The surface covered by the binder, on a flavodoxin family protein from Desulfomicrobiaceae, consisted of an exposed β-strand, the helices flanking it and neighbouring loops rich in charged residues. All structures and effects on binding described here were estimates from structure prediction, and none was measured.

The target sequence was: MELVLSLSPHKGGTTETLAAAVAGMRQARCLFLRDFHITPCRGCGACRQGVCPLAAGDDAEALFARVAAASRLIMVAPVYFYHVPALAKAWIDRAQTRYWSGPPAVASKPAAALLVAGRPRGEELFSGIVRTLRFFLPYLGFALGPVVGLRGVEGPGDLDACVWEAVRGGLAAWPHPEGG

The starting design, a minibinder of 76 residues, was: GYSPDNGYYVVVEPEDVEEVVEKIAALGLATYVEKQGGKVVVYAPDANEEDYKKIEKIAEEADRRRKARERRRRRQ

Folding the sequences together gives this model.
């Protein structure tokens, strides 16, 4: 099953609209991180020899399990201060529970990233996100392939034909949708 | 072209964006797109100079294909 995951904390915004539309075009399942309760990792180290003490009280491990079960992953993220939003980073940091074992021997399931920034300008606007996703995704069995950054997209009305052409181009090597 | 902030780039017509992004992605490179003045800037921030030569050719070929389609339309 193909999964689109929105990393936005904002309901009804550009990122969520893009994620839902991409999922519709690809007939993929769409999940929104904002729907999950995520407590940030405390750095306690307990998960090295046991289970995370936070796991029973939130959704972080359940979401990892759902994402890791997907055959293909498309992550859709806004840029907050040159990175993913805090909620998304809190979830990523909870992968400490998987870090101690290292990534699976085969971490080659395809993943893509669609990154959205409202500002038309900004040095290195997406590079931190891309670096983080490249190191993080193998722990869920994925290898990050296509990355499409979309600048100057401030609201759903900015998701115009140019944006869709960039998205289709970036995902073209993925065999669905047929005909385009 | 080269941007100190975003690396190598090409400026393309909106109609060429899908083909250009597809072919850059096939080289294993991230693409960032930005609309400017009725055209689209396609950056490849991780591209080196050798990659840029391929990217320039990709953009030139897309431009030629679009113009050829326009010529065929006018002849009918």
């Amino acid at each position: 099953m193909e999964l689109v995951l929105s990393l936005s904390p904002h309901k009804g915004g550009t990122t969520e609209t893009l994620a839902a539309a991409v999922a519709g075009m690809r007939q993929a399942r769409c999940l929104f991180l904002r729907d999950f309760h995520i407590t940030p990792c405390r750095g306690c180290g307990a998960c090295r020899q046991g289970v995370c003490p936070l796991a029973a009280g939130d959704d972080a491990e359940a979401l990892f399990a759902r994402v890791a079960a997907a055959s293909r992953l498309i992550m859709v993220a806004p840029v907050y201060f040159y990175h993913v939003p805090a909620l998304a980073k809190a979830w990523i940091d909870r992968a400490q529970t998987r870090y101690w074992s290292g990534p699976p021997a085969v971490a080659s399931k395809p993943a893509a990233a669609l990154l959205v920034a409202g500002r038309p300008r900004g040095e290195e606007l997406f590079s931190g996100i891309v670096r983080t996703l490249r190191f993080f995704l193998p722990y869920l069995g994925f290898a990050l392939g296509p990355v499409v950054g979309l600048r100057g997209v401030e609201g759903p009305g900015d998701l115009d034909a140019c944006v869709w052409e960039a998205v289709r181009g970036g995902l073209a090597a993925w065999p669905h949708p047929e005909g385009g | 072209g080269y941007s100190p902030d975003n690396g190598y780039y090409v400026v393309v017509e909106p109609e060429d964006v899908e083909e250009v992004v597809e072919k850059i992605a096939a080289l294993g490179l991230a693409t960032y797109v930005e609309k400017q003045g009725g055209k689209v800037v396609v950056y490849a921030p991780d591209a080196n100079e050798e990659d840029y030569k391929k990217i320039e050719k990709i953009a030139e070929e897309a431009d030629r294909r679009r113009k050829a389609r326009e010529r065929r339309r006018r002849r009918q």

The binder's third strand paired with the target strand running from Val147 to Arg151, and its first helix lay against the target helix spanning Cys162 to Ala172. Each variant was made from, and compared with, the best design so far, termed the parent.

Glutamine in place of Asn6, in the binder's second strand, gave predicted binding on par with the parent. The asparagine had hydrogen-bonded to target Arg151, whereas the longer amide only grazed Arg151 and Leu125. That bond apparently contributed little, and the parent was retained.

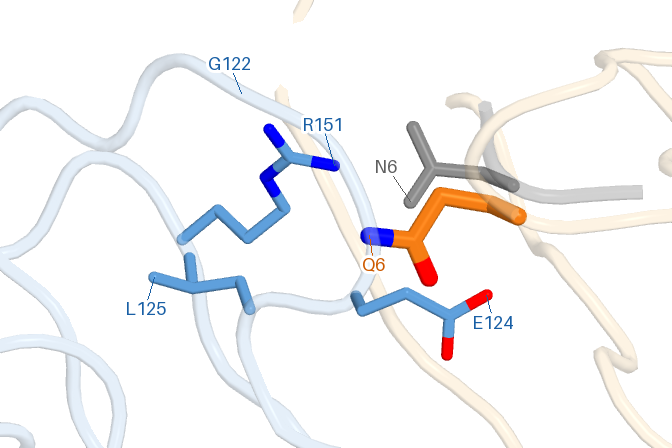
Glutamine (orange) in place of binder Asn6 (gray), with target Gly122, Glu124, Leu125 and Arg151 in blue. Each close-up shows one of several predicted models, with close polar atoms joined by dashes; the text counts only contacts that most of the models share.

Leucine in place of Ala30, in the loop preceding the binder's third strand, was a predicted loss. The alanine had rested against target Val147. There may have been too little room for a larger side chain, but the variant could not be placed reliably on the target, so its contacts were unknown.

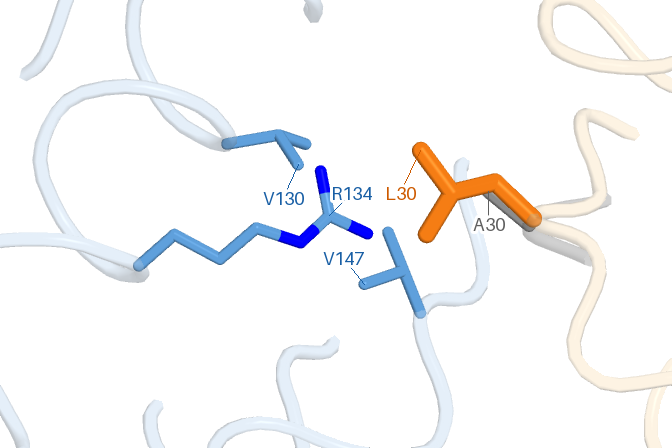
Leucine in place of binder Ala30, overlaid on the parent's pose, with target Val130, Arg134 and Val147.

With lysine in place of Val17, in the binder's first helix, predicted binding deteriorated. The valine had nestled against target Glu165 and Ala166. Although lysine could in principle pair with the glutamate, no dependable complex emerged, suggesting that a long, charged chain was a poor replacement for compact packing.

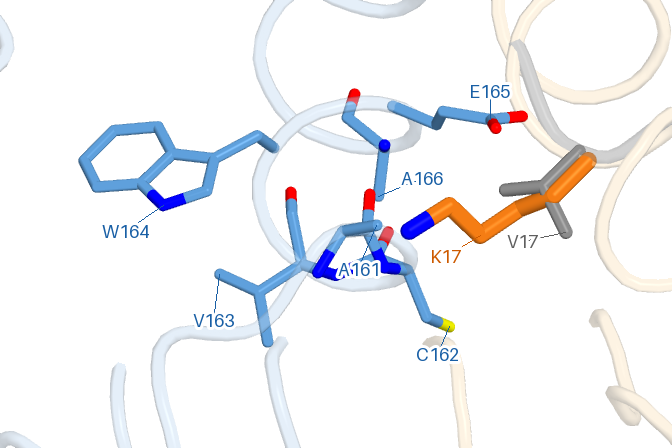
Lysine in place of binder Val17, superimposed on the parent's pose, with target Ala161 through Ala166.

Aspartate in place of Glu18, in the same helix, was predicted to make a poorer binder. The glutamate had formed a salt bridge with target Arg168 and lain against Glu165, with a backbone hydrogen bond to it despite their like charges. The variant's position was uncertain; being one methylene shorter, aspartate perhaps kept the repulsion while losing the reach.

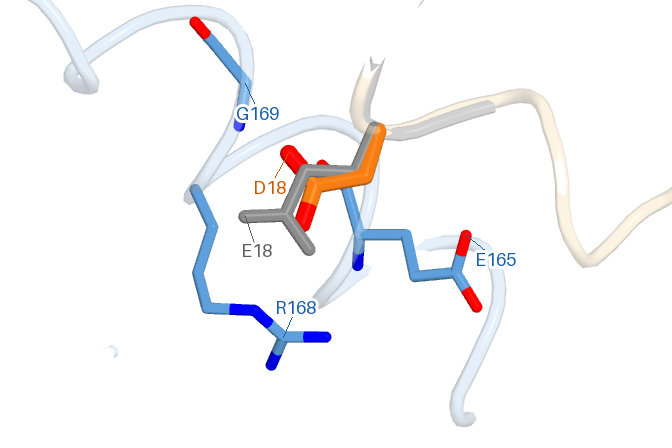
Aspartate in place of binder Glu18, overlaid on the parent's pose, with target Glu165, Arg168 and Gly169.

Alanine in place of Asn6, leucine in place of Ala25 and methionine in place of Glu34 together produced a computed loss. Alanine removed the amide that had bonded to target Arg151. Binder Ala25, in the first helix, had only brushed target Gly170, as Glu34, in the third strand, had brushed target Pro120 and Arg151. The complex was poorly defined, and no single substitution could be blamed.

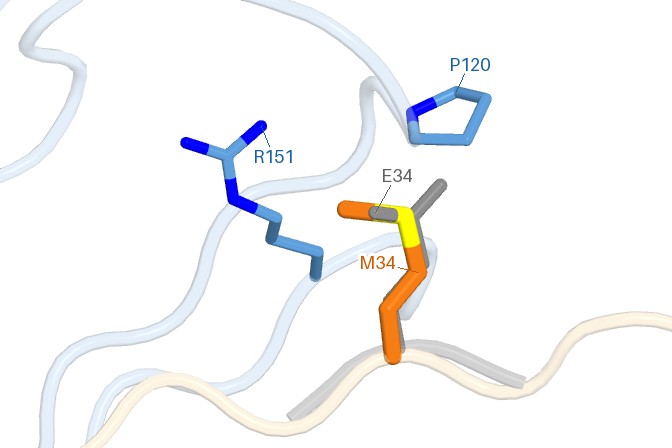
Methionine in place of binder Glu34, superimposed on the parent's pose, with target Pro120 and Arg151.

With leucine in place of Val17, modelled binding weakened relative to the parent. The valine's fit against target Glu165 and Ala166 gave way to an uncertain arrangement of the two chains. Hydrophobicity alone thus seemed insufficient, and valine's branching close to the backbone may have mattered.

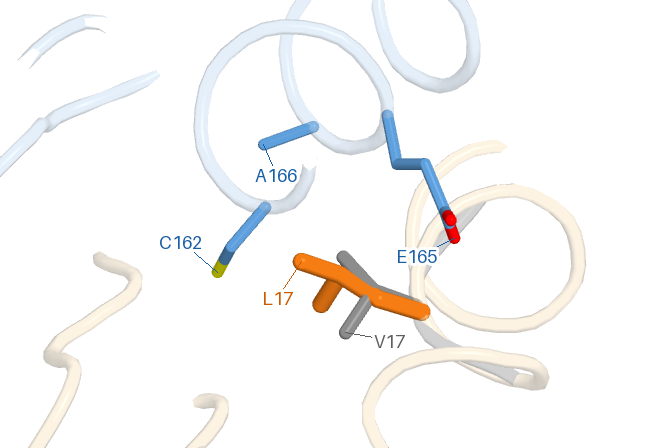
Leucine in place of binder Val17, overlaid on the parent's pose, with target Cys162, Glu165 and Ala166.

Asparagine in place of Glu18, methionine in place of Ala30 and threonine in place of Val33 gave a variant expected to bind less well. These substitutions removed the charge paired with target Arg168, added bulk beside target Val147 and put a hydroxyl on a third-strand residue that had contacted target Ala166. Any of them might have explained why no trustworthy binding mode was found.

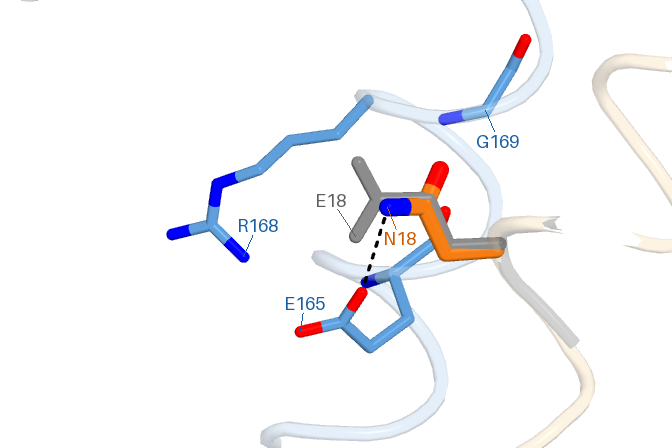
Asparagine in place of binder Glu18, with target Glu165, Arg168 and Gly169.

For glutamine in place of Glu18, the computed verdict was neutral, and the parent stood. Glutamine still lay against target Glu165 and Arg168, exchanging the salt bridge to Arg168 for a hydrogen bond, while binder Lys35 lost its packing against target Asp160. Side-chain length therefore appeared to matter more here than negative charge.

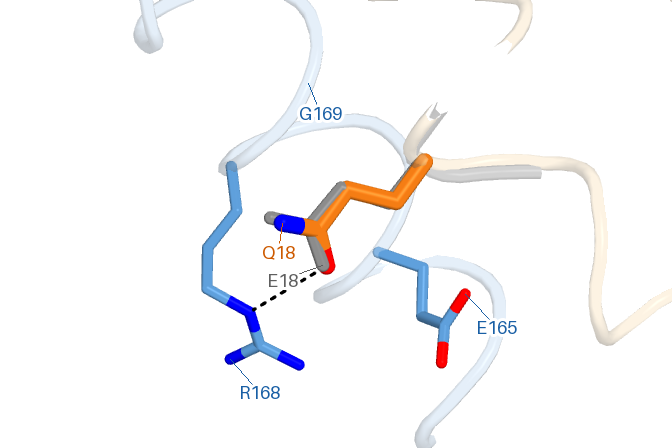
Glutamine in place of binder Glu18, with target Glu165, Arg168 and Gly169.

With tyrosine in place of Val17, predicted binding declined. The variant could not be positioned with any certainty. A plausible reading was that the ring did not fit the space that valine had occupied against target Glu165 and Ala166.

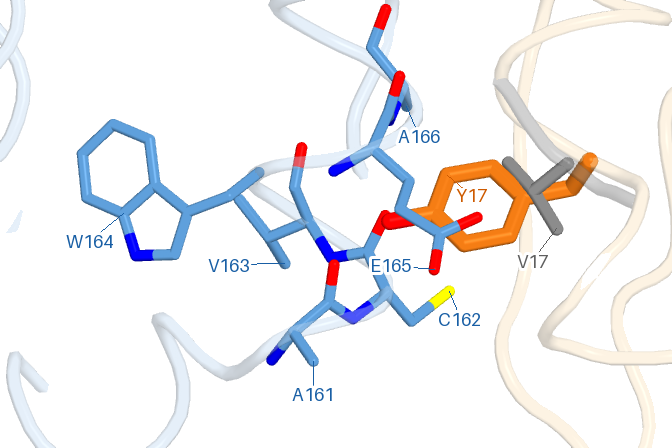
Tyrosine in place of binder Val17, superimposed on the parent's pose, with target Ala161 through Ala166.

Valine in place of Thr31, in the third strand, was predicted to make a better binder, and this variant became the parent. Both residues made the same backbone hydrogen bonds to target Val147 and Gly149, so the local contacts did not explain the gain. Replacing a hydroxyl with a methyl may have steadied the strand, and elsewhere binder Glu18 no longer approached the like charge of target Glu165 so closely.

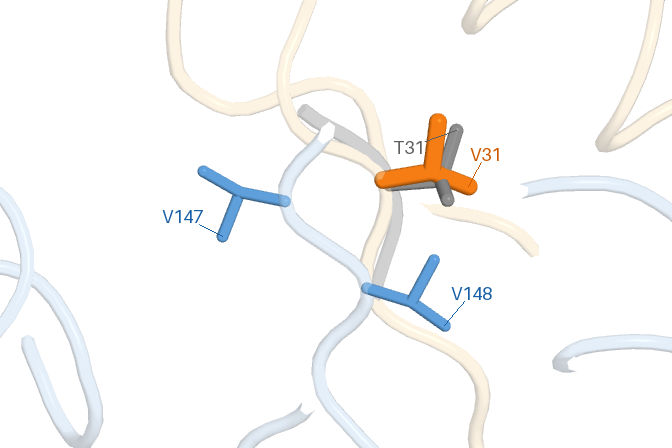
Valine in place of binder Thr31, with target Val147 and Val148.

Tyrosine in place of Asp5, in a loop near the binder's amino terminus, was a predicted loss. The aspartate had sat against target Glu123, an unfavourable pairing of like charges. Tyrosine removed that charge, yet left the binder's placement in doubt, possibly because the ring was too bulky for this site.

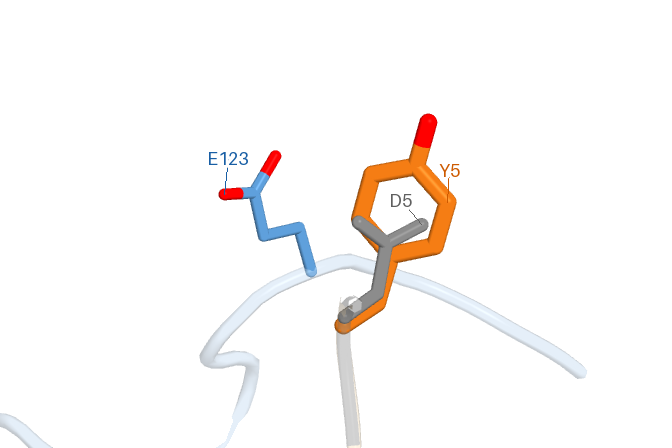
Tyrosine in place of binder Asp5, overlaid on the parent's pose, with target Glu123.

With phenylalanine in place of Glu18, predicted binding improved, and the substitution was carried forward. The salt bridge to target Arg168 and the hydrogen bond to Glu165 disappeared, but the ring stayed against both residues and extended over Gly169 and Ala172. Glycine and alanine leave a shallow, nonpolar patch on a helix, and covering it probably outweighed the lost polar contacts.

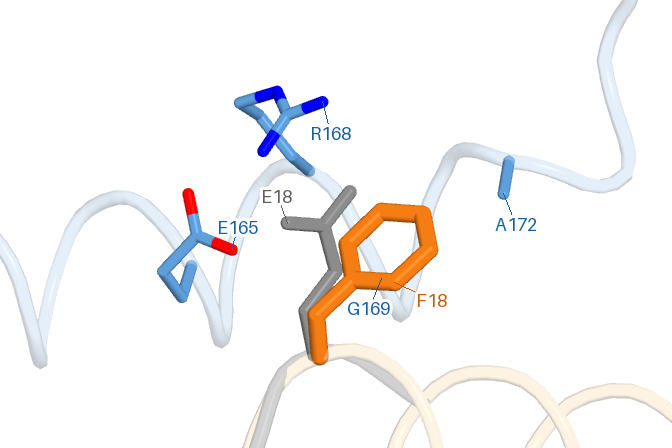
Phenylalanine in place of binder Glu18, with target Glu165, Arg168, Gly169 and Ala172.

Tyrosine in place of Asn6 gave a variant expected to bind better, which became the parent. Where asparagine had hydrogen-bonded to target Arg151, tyrosine lay against it, as aromatic rings often do with arginine. Binder Asp5 also left target Glu123, gaining a salt bridge to Arg151 and a hydrogen bond to the backbone of Gly122, so part of the benefit may have been indirect.

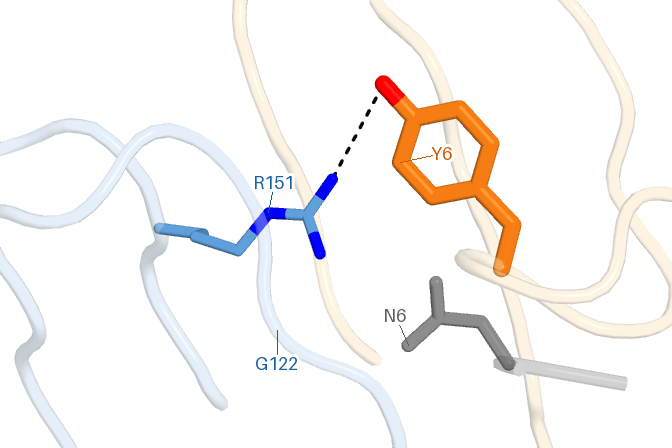
Tyrosine in place of binder Asn6, with target Gly122 and Arg151.

For glutamine in place of Asp5, glutamate in place of Tyr6 and glycine in place of Val21, the computed verdict was a large loss. Gln5 leaned on target Glu123, giving up the aspartate's contacts with Arg121, Gly122 and Arg151, while Glu6 replaced the ring's packing against Arg151 with a salt bridge. In the first helix, Val21 had fitted against target Ala166 and Gly169, but glycine scarcely reached Gly169 and Gly170, and may also have loosened the helix. Binder Val40 lost contact with target Cys162 as well. The individual contributions could not be separated.

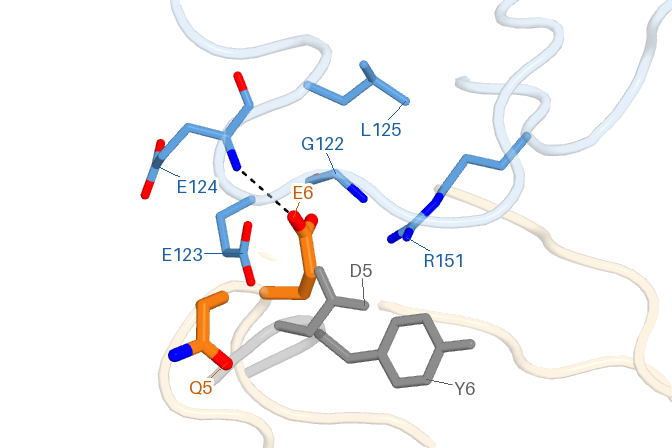
Glutamine in place of binder Asp5 and glutamate in place of Tyr6, with the parent overlaid on the variant's pose, beside target Gly122 through Leu125 and Arg151.

With leucine in place of Phe18, modelled binding deteriorated. Leucine kept contact with target Glu165 and Gly169 but fell short of Arg168 and Ala172, suggesting that the breadth of the ring had mattered beyond its hydrophobicity.

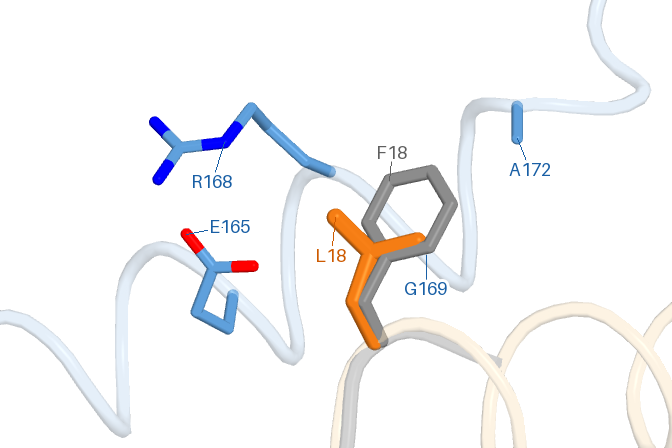
Leucine in place of binder Phe18, with target Glu165, Arg168, Gly169 and Ala172.

Serine in place of Tyr6 was predicted to make a poorer binder. Serine hydrogen-bonded to target Arg151 instead of lying against it. Binder Asp5 lost its bonds to target Gly122 and Arg151, and binder Val33 its contact with target Leu150. A small polar group apparently could not support the surrounding interface as the ring had.

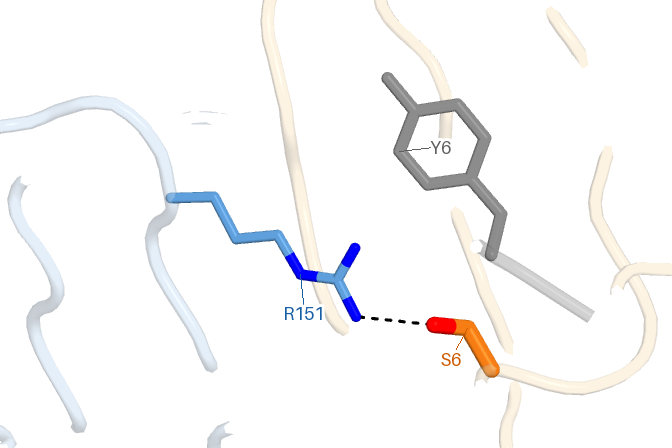
Serine in place of binder Tyr6, with target Arg151.

Glutamate in place of Asp5, isoleucine in place of Val17 and histidine in place of Tyr43 together yielded a predicted gain, and all were kept. The longer Glu5 retained the bonds to target Gly122 and Arg151, adding a salt bridge to Arg121 and a backbone-to-backbone hydrogen bond with Glu123. Ile17, β-branched like valine, kept contact with target Glu165 and Ala166 and also reached Cys162. In the fourth strand, Tyr43 had only skimmed target Phe126 and Arg151, whereas histidine lay against Arg151 and hydrogen-bonded to it. Elsewhere, binder Pro14 and Pro45 met target Cys162 and Glu123, respectively, and binder Glu34 formed a salt bridge with target Arg121. The gain could be credited only to the combination.

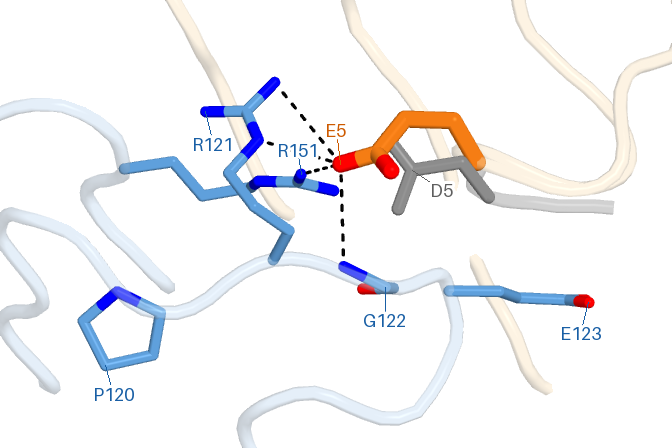
Glutamate in place of binder Asp5, with target Pro120 through Glu123 and Arg151.

This variant was the best overall, differing from the starting design by Glu5, Tyr6, Ile17, Phe18, Val31 and His43. It was predicted to bind far better than the starting design, and its interface was modelled with confidence.

Its sequence was: GYSPEYGYYVVVEPEDIFEVVEKIAALGLAVYVEKQGGKVVVHAPDANEEDYKKIEKIAEEADRRRKARERRRRRQ

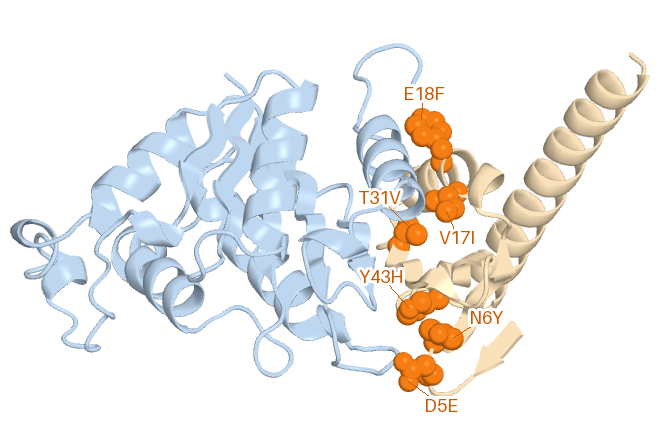
The whole final complex, with the target in pale blue, the binder in pale orange and side chains that differ from the starting design as orange spheres.

Taken together, the predictions favoured a binder that extended the target's sheet, with binder Val31 and Val33 bonding through their backbones to target Val147, Gly149 and Arg151. Valine was preferred to threonine at position 31, and a small residue at position 30. Against the target helix, they favoured nonpolar side chains of particular shapes: a β-branched valine or isoleucine at binder position 17, and a broad aromatic ring at position 18 to cover target Gly169 and Ala172, with Val21 retained alongside. Around target Arg151 and Arg121, the preferred arrangement combined an aromatic ring at binder position 6 with acidic residues at positions 5 and 34 and histidine at position 43, although the separate worth of Glu5, Glu34 and His43 was not established.

The predictions disfavoured bulky residues at binder positions 5 and 30, lysine, leucine or tyrosine at position 17, a short acid at position 18, and smaller replacements for the rings at positions 6 and 18. Glycine at position 21 and threonine at position 33 were also suspect, but appeared only alongside other substitutions. At positions 6 and 18, covering the target's surface with a ring appeared to be worth more than a hydrogen bond or salt bridge.